Editing a minibinder against an archaeal 4Fe-4S binding protein

The target was a 4Fe-4S binding protein from a Candidatus Aenigmatarchaeota archaeon.

Target sequence: MPPIIVQEKCIGCGACVAVCPYQALEMDEDNIAELVIDKCKDDWSCVPVCPTEAVLKPPADFKVTKRVYTEKEIEQMGLIVKGTNAFWKEKKE

Starting binder: SNEIDDLIDEIKDIYRKIKDKYGLDELDDLFDDLFRAARRGDKKEFKKIQRRINKKLFDVIRKNGMKDEVITDIIALLIAIGYLKLAIAQN

Here is the predicted structure of the unmutated complex.
């Protein structure tokens, strides 16, 4: 299960790129980290190294389909962010 | 501001400790340009130079076989530069 990358929180340092043994992250032309979805092997080293918590663990049933997400997209998907984790905002009955 | 100068000093300290270890002398001019861009608040030029420095630092890790010591040294420098970018964005 790949990480969620939050565009607005990324400061462009590249630490997540540096630690990934599968090269499943890259920096785009604006120095924003982007997921190379097909290369990710669920290593998770990228999460704790991010100094601004821009790289998140999603909920177990969330499917990451984008290379990077905006905060607006995360909110619209019904997620809340706590530290380096994203949770479903609330289950409806 | 004092925050920008403090962050530049931190980057210089980290760079000095690892420069000879990994043969990074070629980055001296890029760091000088980076710091000038930071002090004048030139976000666009800072981004360009940061990207060039970062690519070279990624190459260092790859050239050394992804060793933990190398990754740790390089990450410290990458993160410090990132905080300088953040400080510029806030001013």
């Amino acid at each position: 299960m790949p990480p969620i990358i939050v565009q607005e929180k990324c400061i462009g340092c590249g630490a997540c790129v540096a630690v990934c043994p599968y090269q499943a992250l890259e920096m785009d032309e604006d120095n924003i980290a982007e997921l190379v979805i097909d290369k990710c092997k669920d290593d998770w080293s990228c999460v704790p190294v991010c100094p601004t918590e821009a790289v998140l663990k999603p909920p177990a049933d969330f499917k990451v389909t984008k290379r990077v997400y905006t905060e607006k997209e995360i909110e619209q998907m019904g997620l809340i962010v706590k530290g380096t984790n994203a949770f479903w905002k609330e289950k409806k009955e | 501001s004092n925050e920008i100068d403090d962050l530049i000093d931190e980057i210089k300290d980290i760079y000095r400790k690892i420069k000879d270890k990994y043969g990074l002398d070629e980055l001296d001019d890029l760091f000088d340009d980076l710091f000038r861009a930071a002090r004048r608040g030139d976000k666009k030029e800072f981004k360009k130079i940061q990207r060039r420095i970062n690519k070279k630092l990624f190459d260092v890790i790859r050239k050394n076989g992804m060793k933990d010591e190398v990754i740790t040294d390089i990450i410290a420098l990458l993160i410090a530069i990132g905080y300088l970018k953040l400080a510029i964005a806030q001013n």

All structures and binding outcomes here were predicted rather than measured.

Step 1. The predicted effect of Phe58Asp, in binder helix 3, was positive. The ring had rested against target Gly14, Val17, Ala18 and Met27, whereas aspartate only grazed Val17 and Ala18. Binder Arg62 gained hydrogen bonds to the target backbone at Val17 and Cys20, and binder Lys47 gained one at Glu29, which may have outweighed the lost packing. This design became the parent.

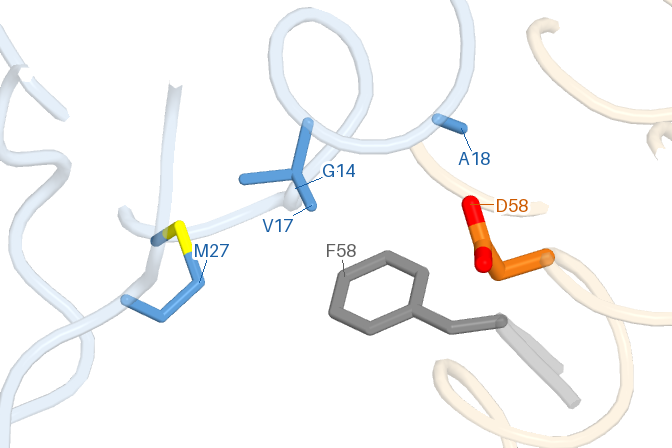
Phe58Asp near target Gly14, Val17, Ala18 and Met27, with the old side chain gray, the new one orange and target residues blue. These views use one predicted model apiece and draw its polar contacts as dashes; a bond that most other predictions lack is treated as absent in the text.

Step 2. Met66His, Lys67Ser and Ile75Val had a negative predicted effect. In the binder's loop, His66 kept methionine's contacts and hydrogen-bonded to the backbone of target Ala18, while position 67 had no steady partner. In helix 4, Val75 traded target Ala15 and Val19 for Val49. The backbone bonds gained in step 1 disappeared, a possible cause.

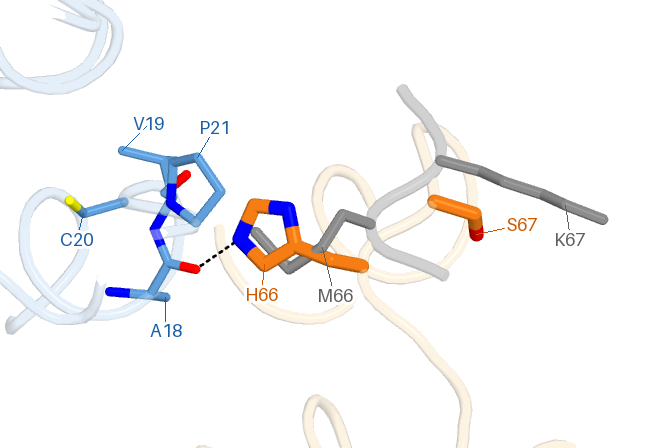
Met66His and Lys67Ser with target Ala18, Val19, Cys20 and Pro21.

Step 3. For Arg51Tyr with Asp58Asn, both in helix 3, the predicted effect was strongly negative. Tyrosine lay against target Asp28, Glu29 and Asn31 but lacked arginine's hydrogen bonds to Asn31 and the Asp28 backbone. Binder position 58 remained in light contact. Removing a positive charge beside this acidic stretch plausibly hurt, although neither edit was tested alone.

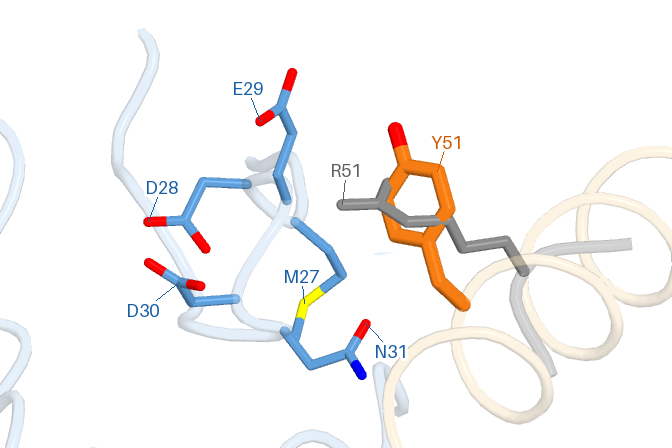
Arg51Tyr beside the target stretch from Met27 to Asn31.

Step 4. Arg62His and Tyr83Phe came out negative in the prediction. The shorter histidine lost arginine's hydrogen bonds to the target backbone at Val17 and Cys20. In helix 4, Phe83 still covered target Ile11 and Pro51 and added Thr52, so the lost bonds seemed the likelier cause.

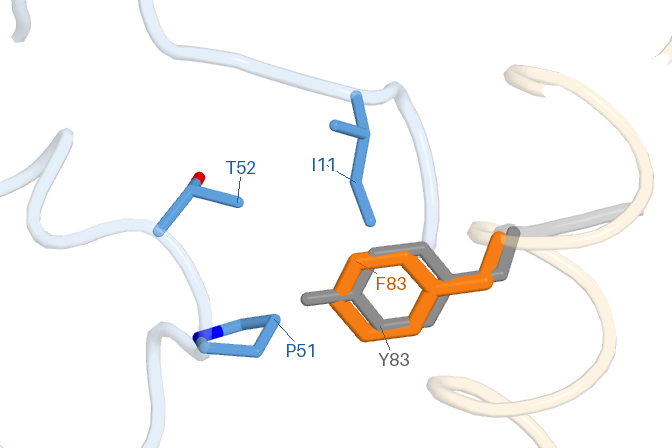
Tyr83Phe with target Ile11, Pro51 and Thr52.

Step 5. Pairing Met66Leu with Lys85Ile gave a negative predicted effect. Leucine kept target Pro21 but lost Val19, and isoleucine, in helix 4, merely brushed target Ile11. Binder Lys47 also lost its salt bridge to target Asp30, so both packing and charge pairing may have suffered.

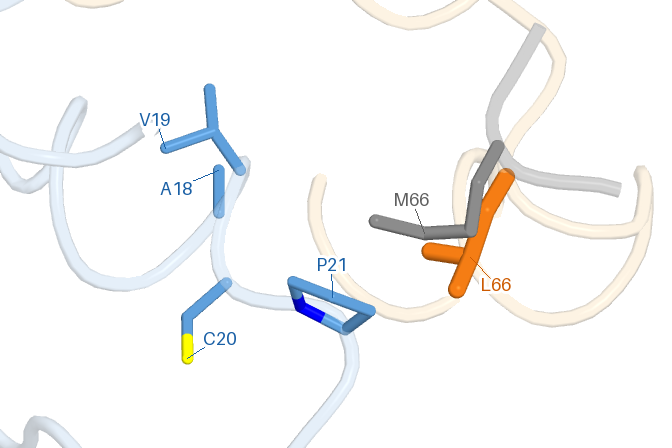
Met66Leu near target Ala18, Val19, Cys20 and Pro21.

Step 6. The predicted effect of Gln50His, Met66Gly and Tyr83Leu was strongly negative. In helix 3, His50 kept the hydrogen bond to the backbone of target Gly12 but not the one to Asn31. Glycine, having no side chain, gave up target Val19 and Pro21, while leucine lost target Pro51 and scarcely reached Ile11. These losses probably added up.

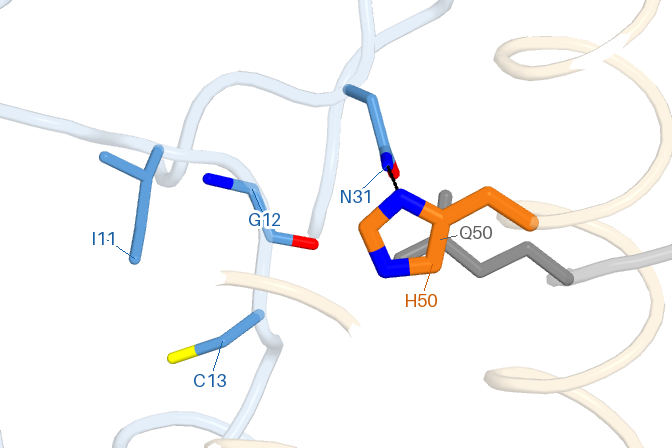
Gln50His with target Ile11, Gly12, Cys13 and Asn31.

Step 7. Gln50His, Asp58Phe and Lys85Asn had a positive predicted effect. This time histidine preserved both of glutamine's hydrogen bonds and also leaned on target Gly12. Asparagine hydrogen-bonded to the backbone of target Ile11, which lysine had only skimmed. The restored phenylalanine again covered target Gly14, Val17, Ala18 and Met27. Since aspartate had beaten it in step 1, the ring's contribution was uncertain. All three edits passed into the new parent.

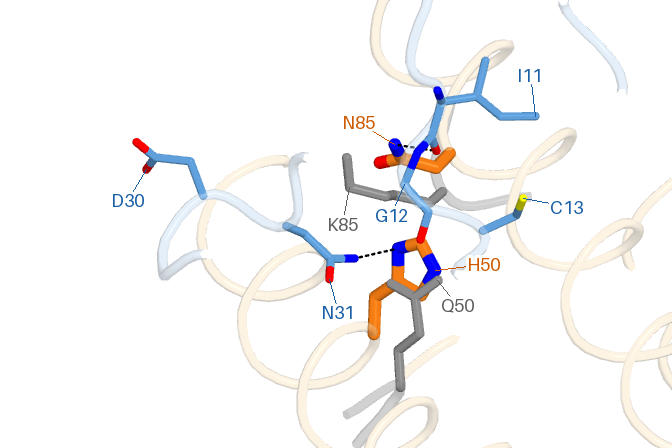
Gln50His and Lys85Asn near target Ile11, Gly12, Cys13, Asp30 and Asn31.

Step 8. With Arg51Tyr, Phe58Ile and Lys67Ser, the predicted effect was negative. Tyrosine again lacked the hydrogen bond to the backbone of target Asp28. Isoleucine reached target Val17 and Ala18 but not Gly14 or Met27, and serine found no lasting partner. Contacts gained elsewhere apparently did not compensate.

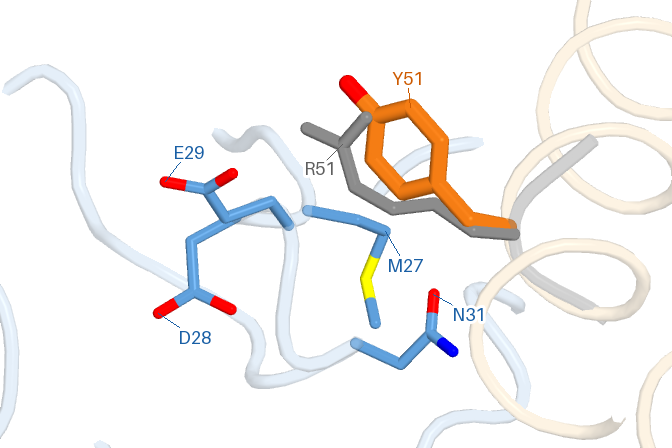
Arg51Tyr with target Met27, Asp28, Glu29 and Asn31.

Step 9. Leu78Phe and Tyr83Leu, both in helix 4, were strongly negative in the prediction. Phenylalanine pressed against target Cys13, Gly14, Ala15 and Ala18, previously only grazed, while binder Leu83 lost tyrosine's packing. Binder Ile61 and Ile79 lost their hold on target Ala18 and Ala15, respectively, suggesting that the added bulk displaced neighboring contacts.

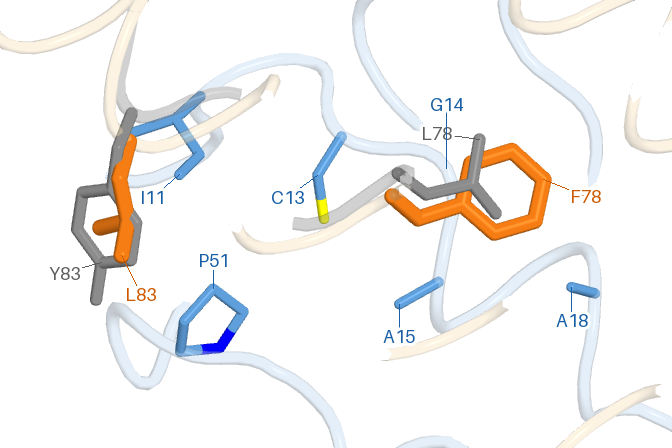
Leu78Phe and Tyr83Leu with target Ile11, Cys13, Gly14, Ala15, Ala18 and Pro51.

Step 10. For Asp5Phe with Ile61Asn, the predicted effect was positive. In helix 3, asparagine replaced nonpolar contact with target Ala18 by a hydrogen bond to its backbone, a job that suits an amide. Position 5, in binder helix 1, made no steady target contact before or after, although an indirect contribution could not be excluded. Both edits were carried forward.

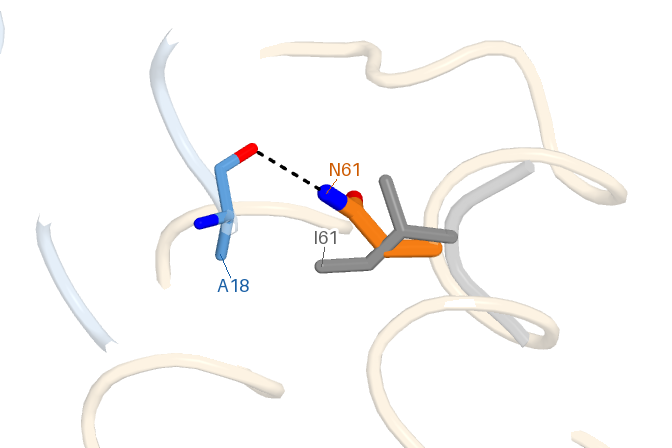
Ile61Asn beside target Ala18.

Step 11. His50Phe and Leu78Lys produced a strongly negative predicted effect. The binder could not be placed reliably, so the new contacts were unknown. Phenylalanine cannot make histidine's hydrogen bonds to target Gly12 and Asn31, and lysine may have buried a charge near target Cys13 and Ala15, but both explanations remained conjecture.

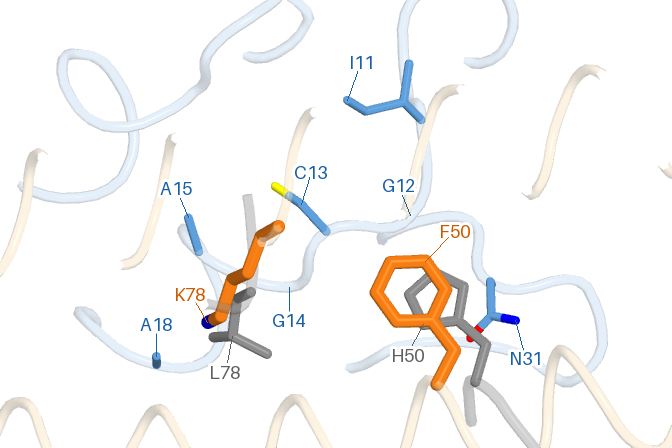
His50Phe and Leu78Lys with target Ile11 through Ala15, Ala18 and Asn31.

Step 12. The prediction for His50Pro with Leu86Phe was negative. Proline lost the hydrogen bonds to target Gly12 and Asn31, and may also have strained helix 3. In helix 4, Phe86 sat against target Ile11 as leucine had, making proline the likelier cause.

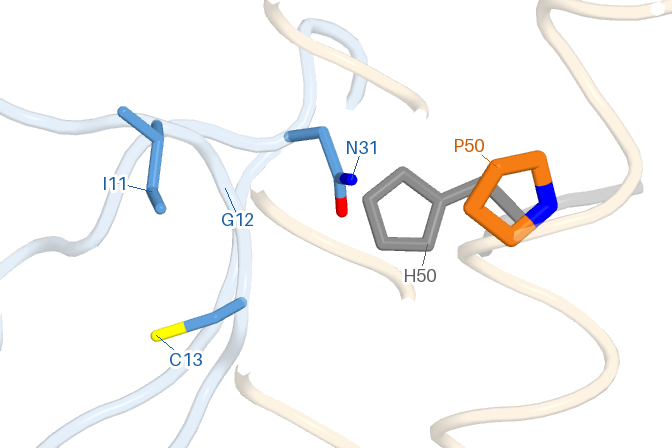
His50Pro near target Ile11, Gly12, Cys13 and Asn31.

Step 13. Asn85Val, made alone, had a negative predicted effect. Valine's nonpolar side chain could not keep the hydrogen bond to the backbone of target Ile11, and binder Tyr83 lost its packing on that same residue. This isolated edit supported a role for the amide.

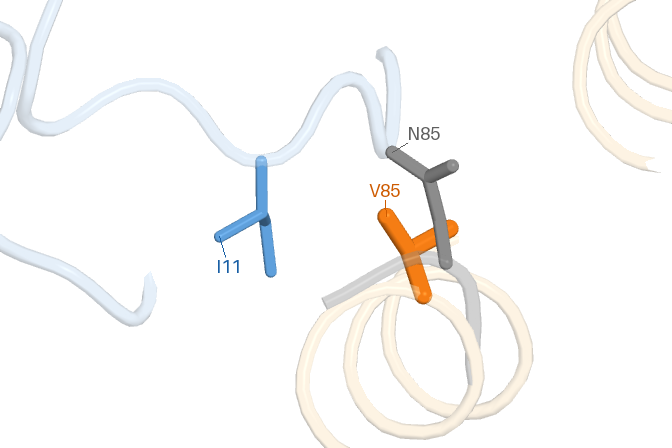
Asn85Val beside target Ile11.

Step 14. Combining Phe46His, Asn61Ile and Tyr83Leu gave a negative predicted effect. Position 46, in helix 3, had no steady target partner either way. Isoleucine exchanged the backbone bond at target Ala18 for packing, and leucine again failed to cover target Ile11 and Pro51. Either loss could have mattered.

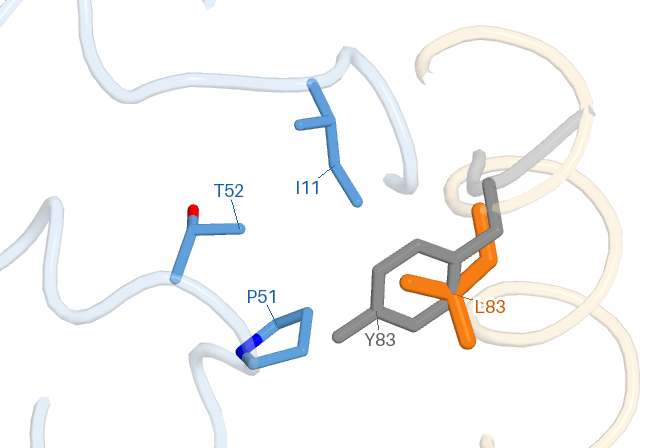
Tyr83Leu with target Ile11, Pro51 and Thr52.

Step 15. The predicted effect of Arg51Asn with Leu78Phe was strongly negative. Asparagine hydrogen-bonded to target Asn31 but lost Glu29 and the Asp28 backbone. The ring met target Cys13, Gly14 and Ala18, and binder Ile79 lost target Ala15 as in step 9, again suggesting crowding.

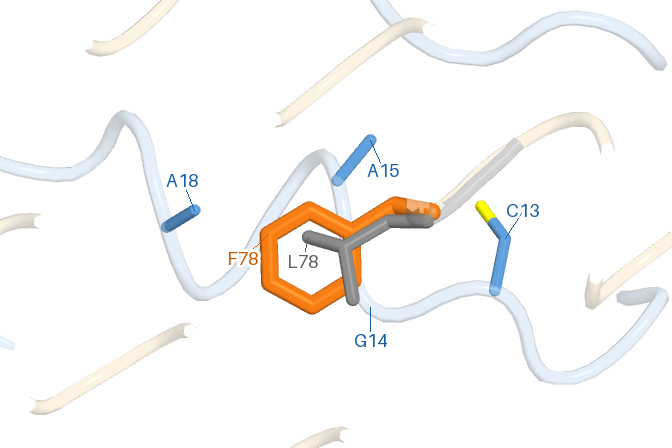
Leu78Phe near target Cys13, Gly14, Ala15 and Ala18.

Step 16. Ile71Met, in helix 4, was essentially neutral in the prediction. The longer methionine settled against target Val19, which isoleucine had hardly reached. The closer contact brought no evident benefit, and the parent was kept.

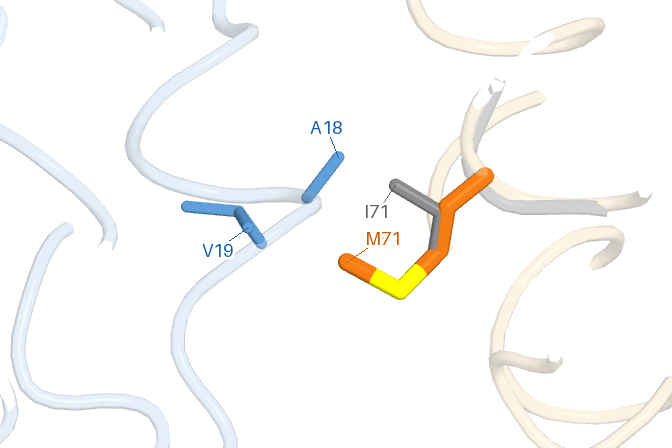
Ile71Met with target Ala18 and Val19.

Step 17. Phe58Glu and Tyr83Ile had a negative predicted effect. Glutamate retained only target Val17 among the ring's partners, while isoleucine lost target Pro51 and just brushed Ile11. Binder Arg51 also lost its backbone bond to target Asp28. Because aspartate had helped in step 1, an acid at binder position 58 could not simply be blamed.

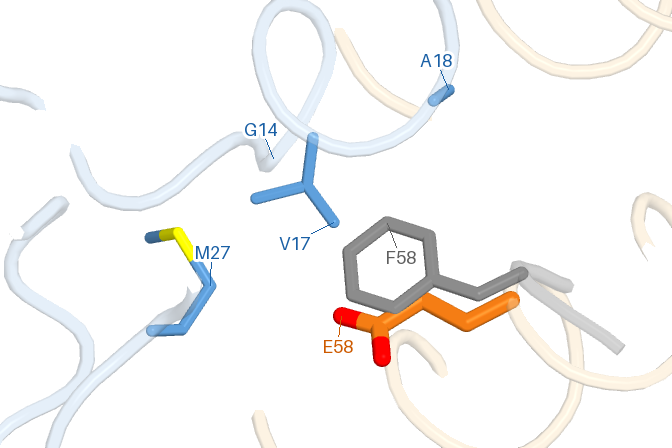
Phe58Glu near target Gly14, Val17, Ala18 and Met27.

The best design overall came from step 10, carrying Asp5Phe, Gln50His, Ile61Asn and Lys85Asn. Relative to the start, the predicted effect was strongly positive, and the interface was modelled with confidence.

Final binder: SNEIFDLIDEIKDIYRKIKDKYGLDELDDLFDDLFRAARRGDKKEFKKIHRRINKKLFDVNRKNGMKDEVITDIIALLIAIGYLNLAIAQN

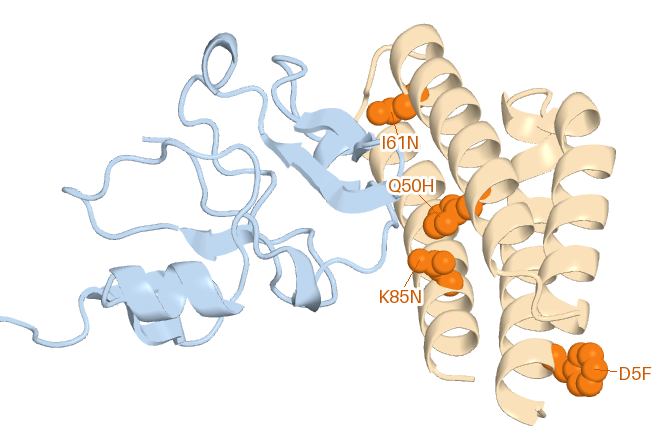
The whole final complex, with the target pale blue, the binder pale orange and side chains that differ from the start as orange spheres.

The predictions favored a binder whose polar side chains reached the target's backbone: His50 and Asn54 to target Gly12, Asn61 to target Ala18, and Asn85 to target Ile11. They also favored positive residues along the acidic stretch, with binder Lys47 paired to target Asp30 and binder Arg51 bonded to the backbone of target Asp28.

For packing, the favored design placed binder Ile75 and Ile79 over target Ala15, Val19 and Pro51, with binder Leu86 and the aromatic Tyr83 against target Ile11. Binder position 58 was less settled: phenylalanine covered the most target residues, yet aspartate did better in the only isolated comparison.

The predictions disfavored valine at binder position 85. On evidence from combined edits only, they also argued against bulk or charge at 78, aliphatic replacements at 83, loss of arginine at 51, and side chains unable to hydrogen-bond at 50.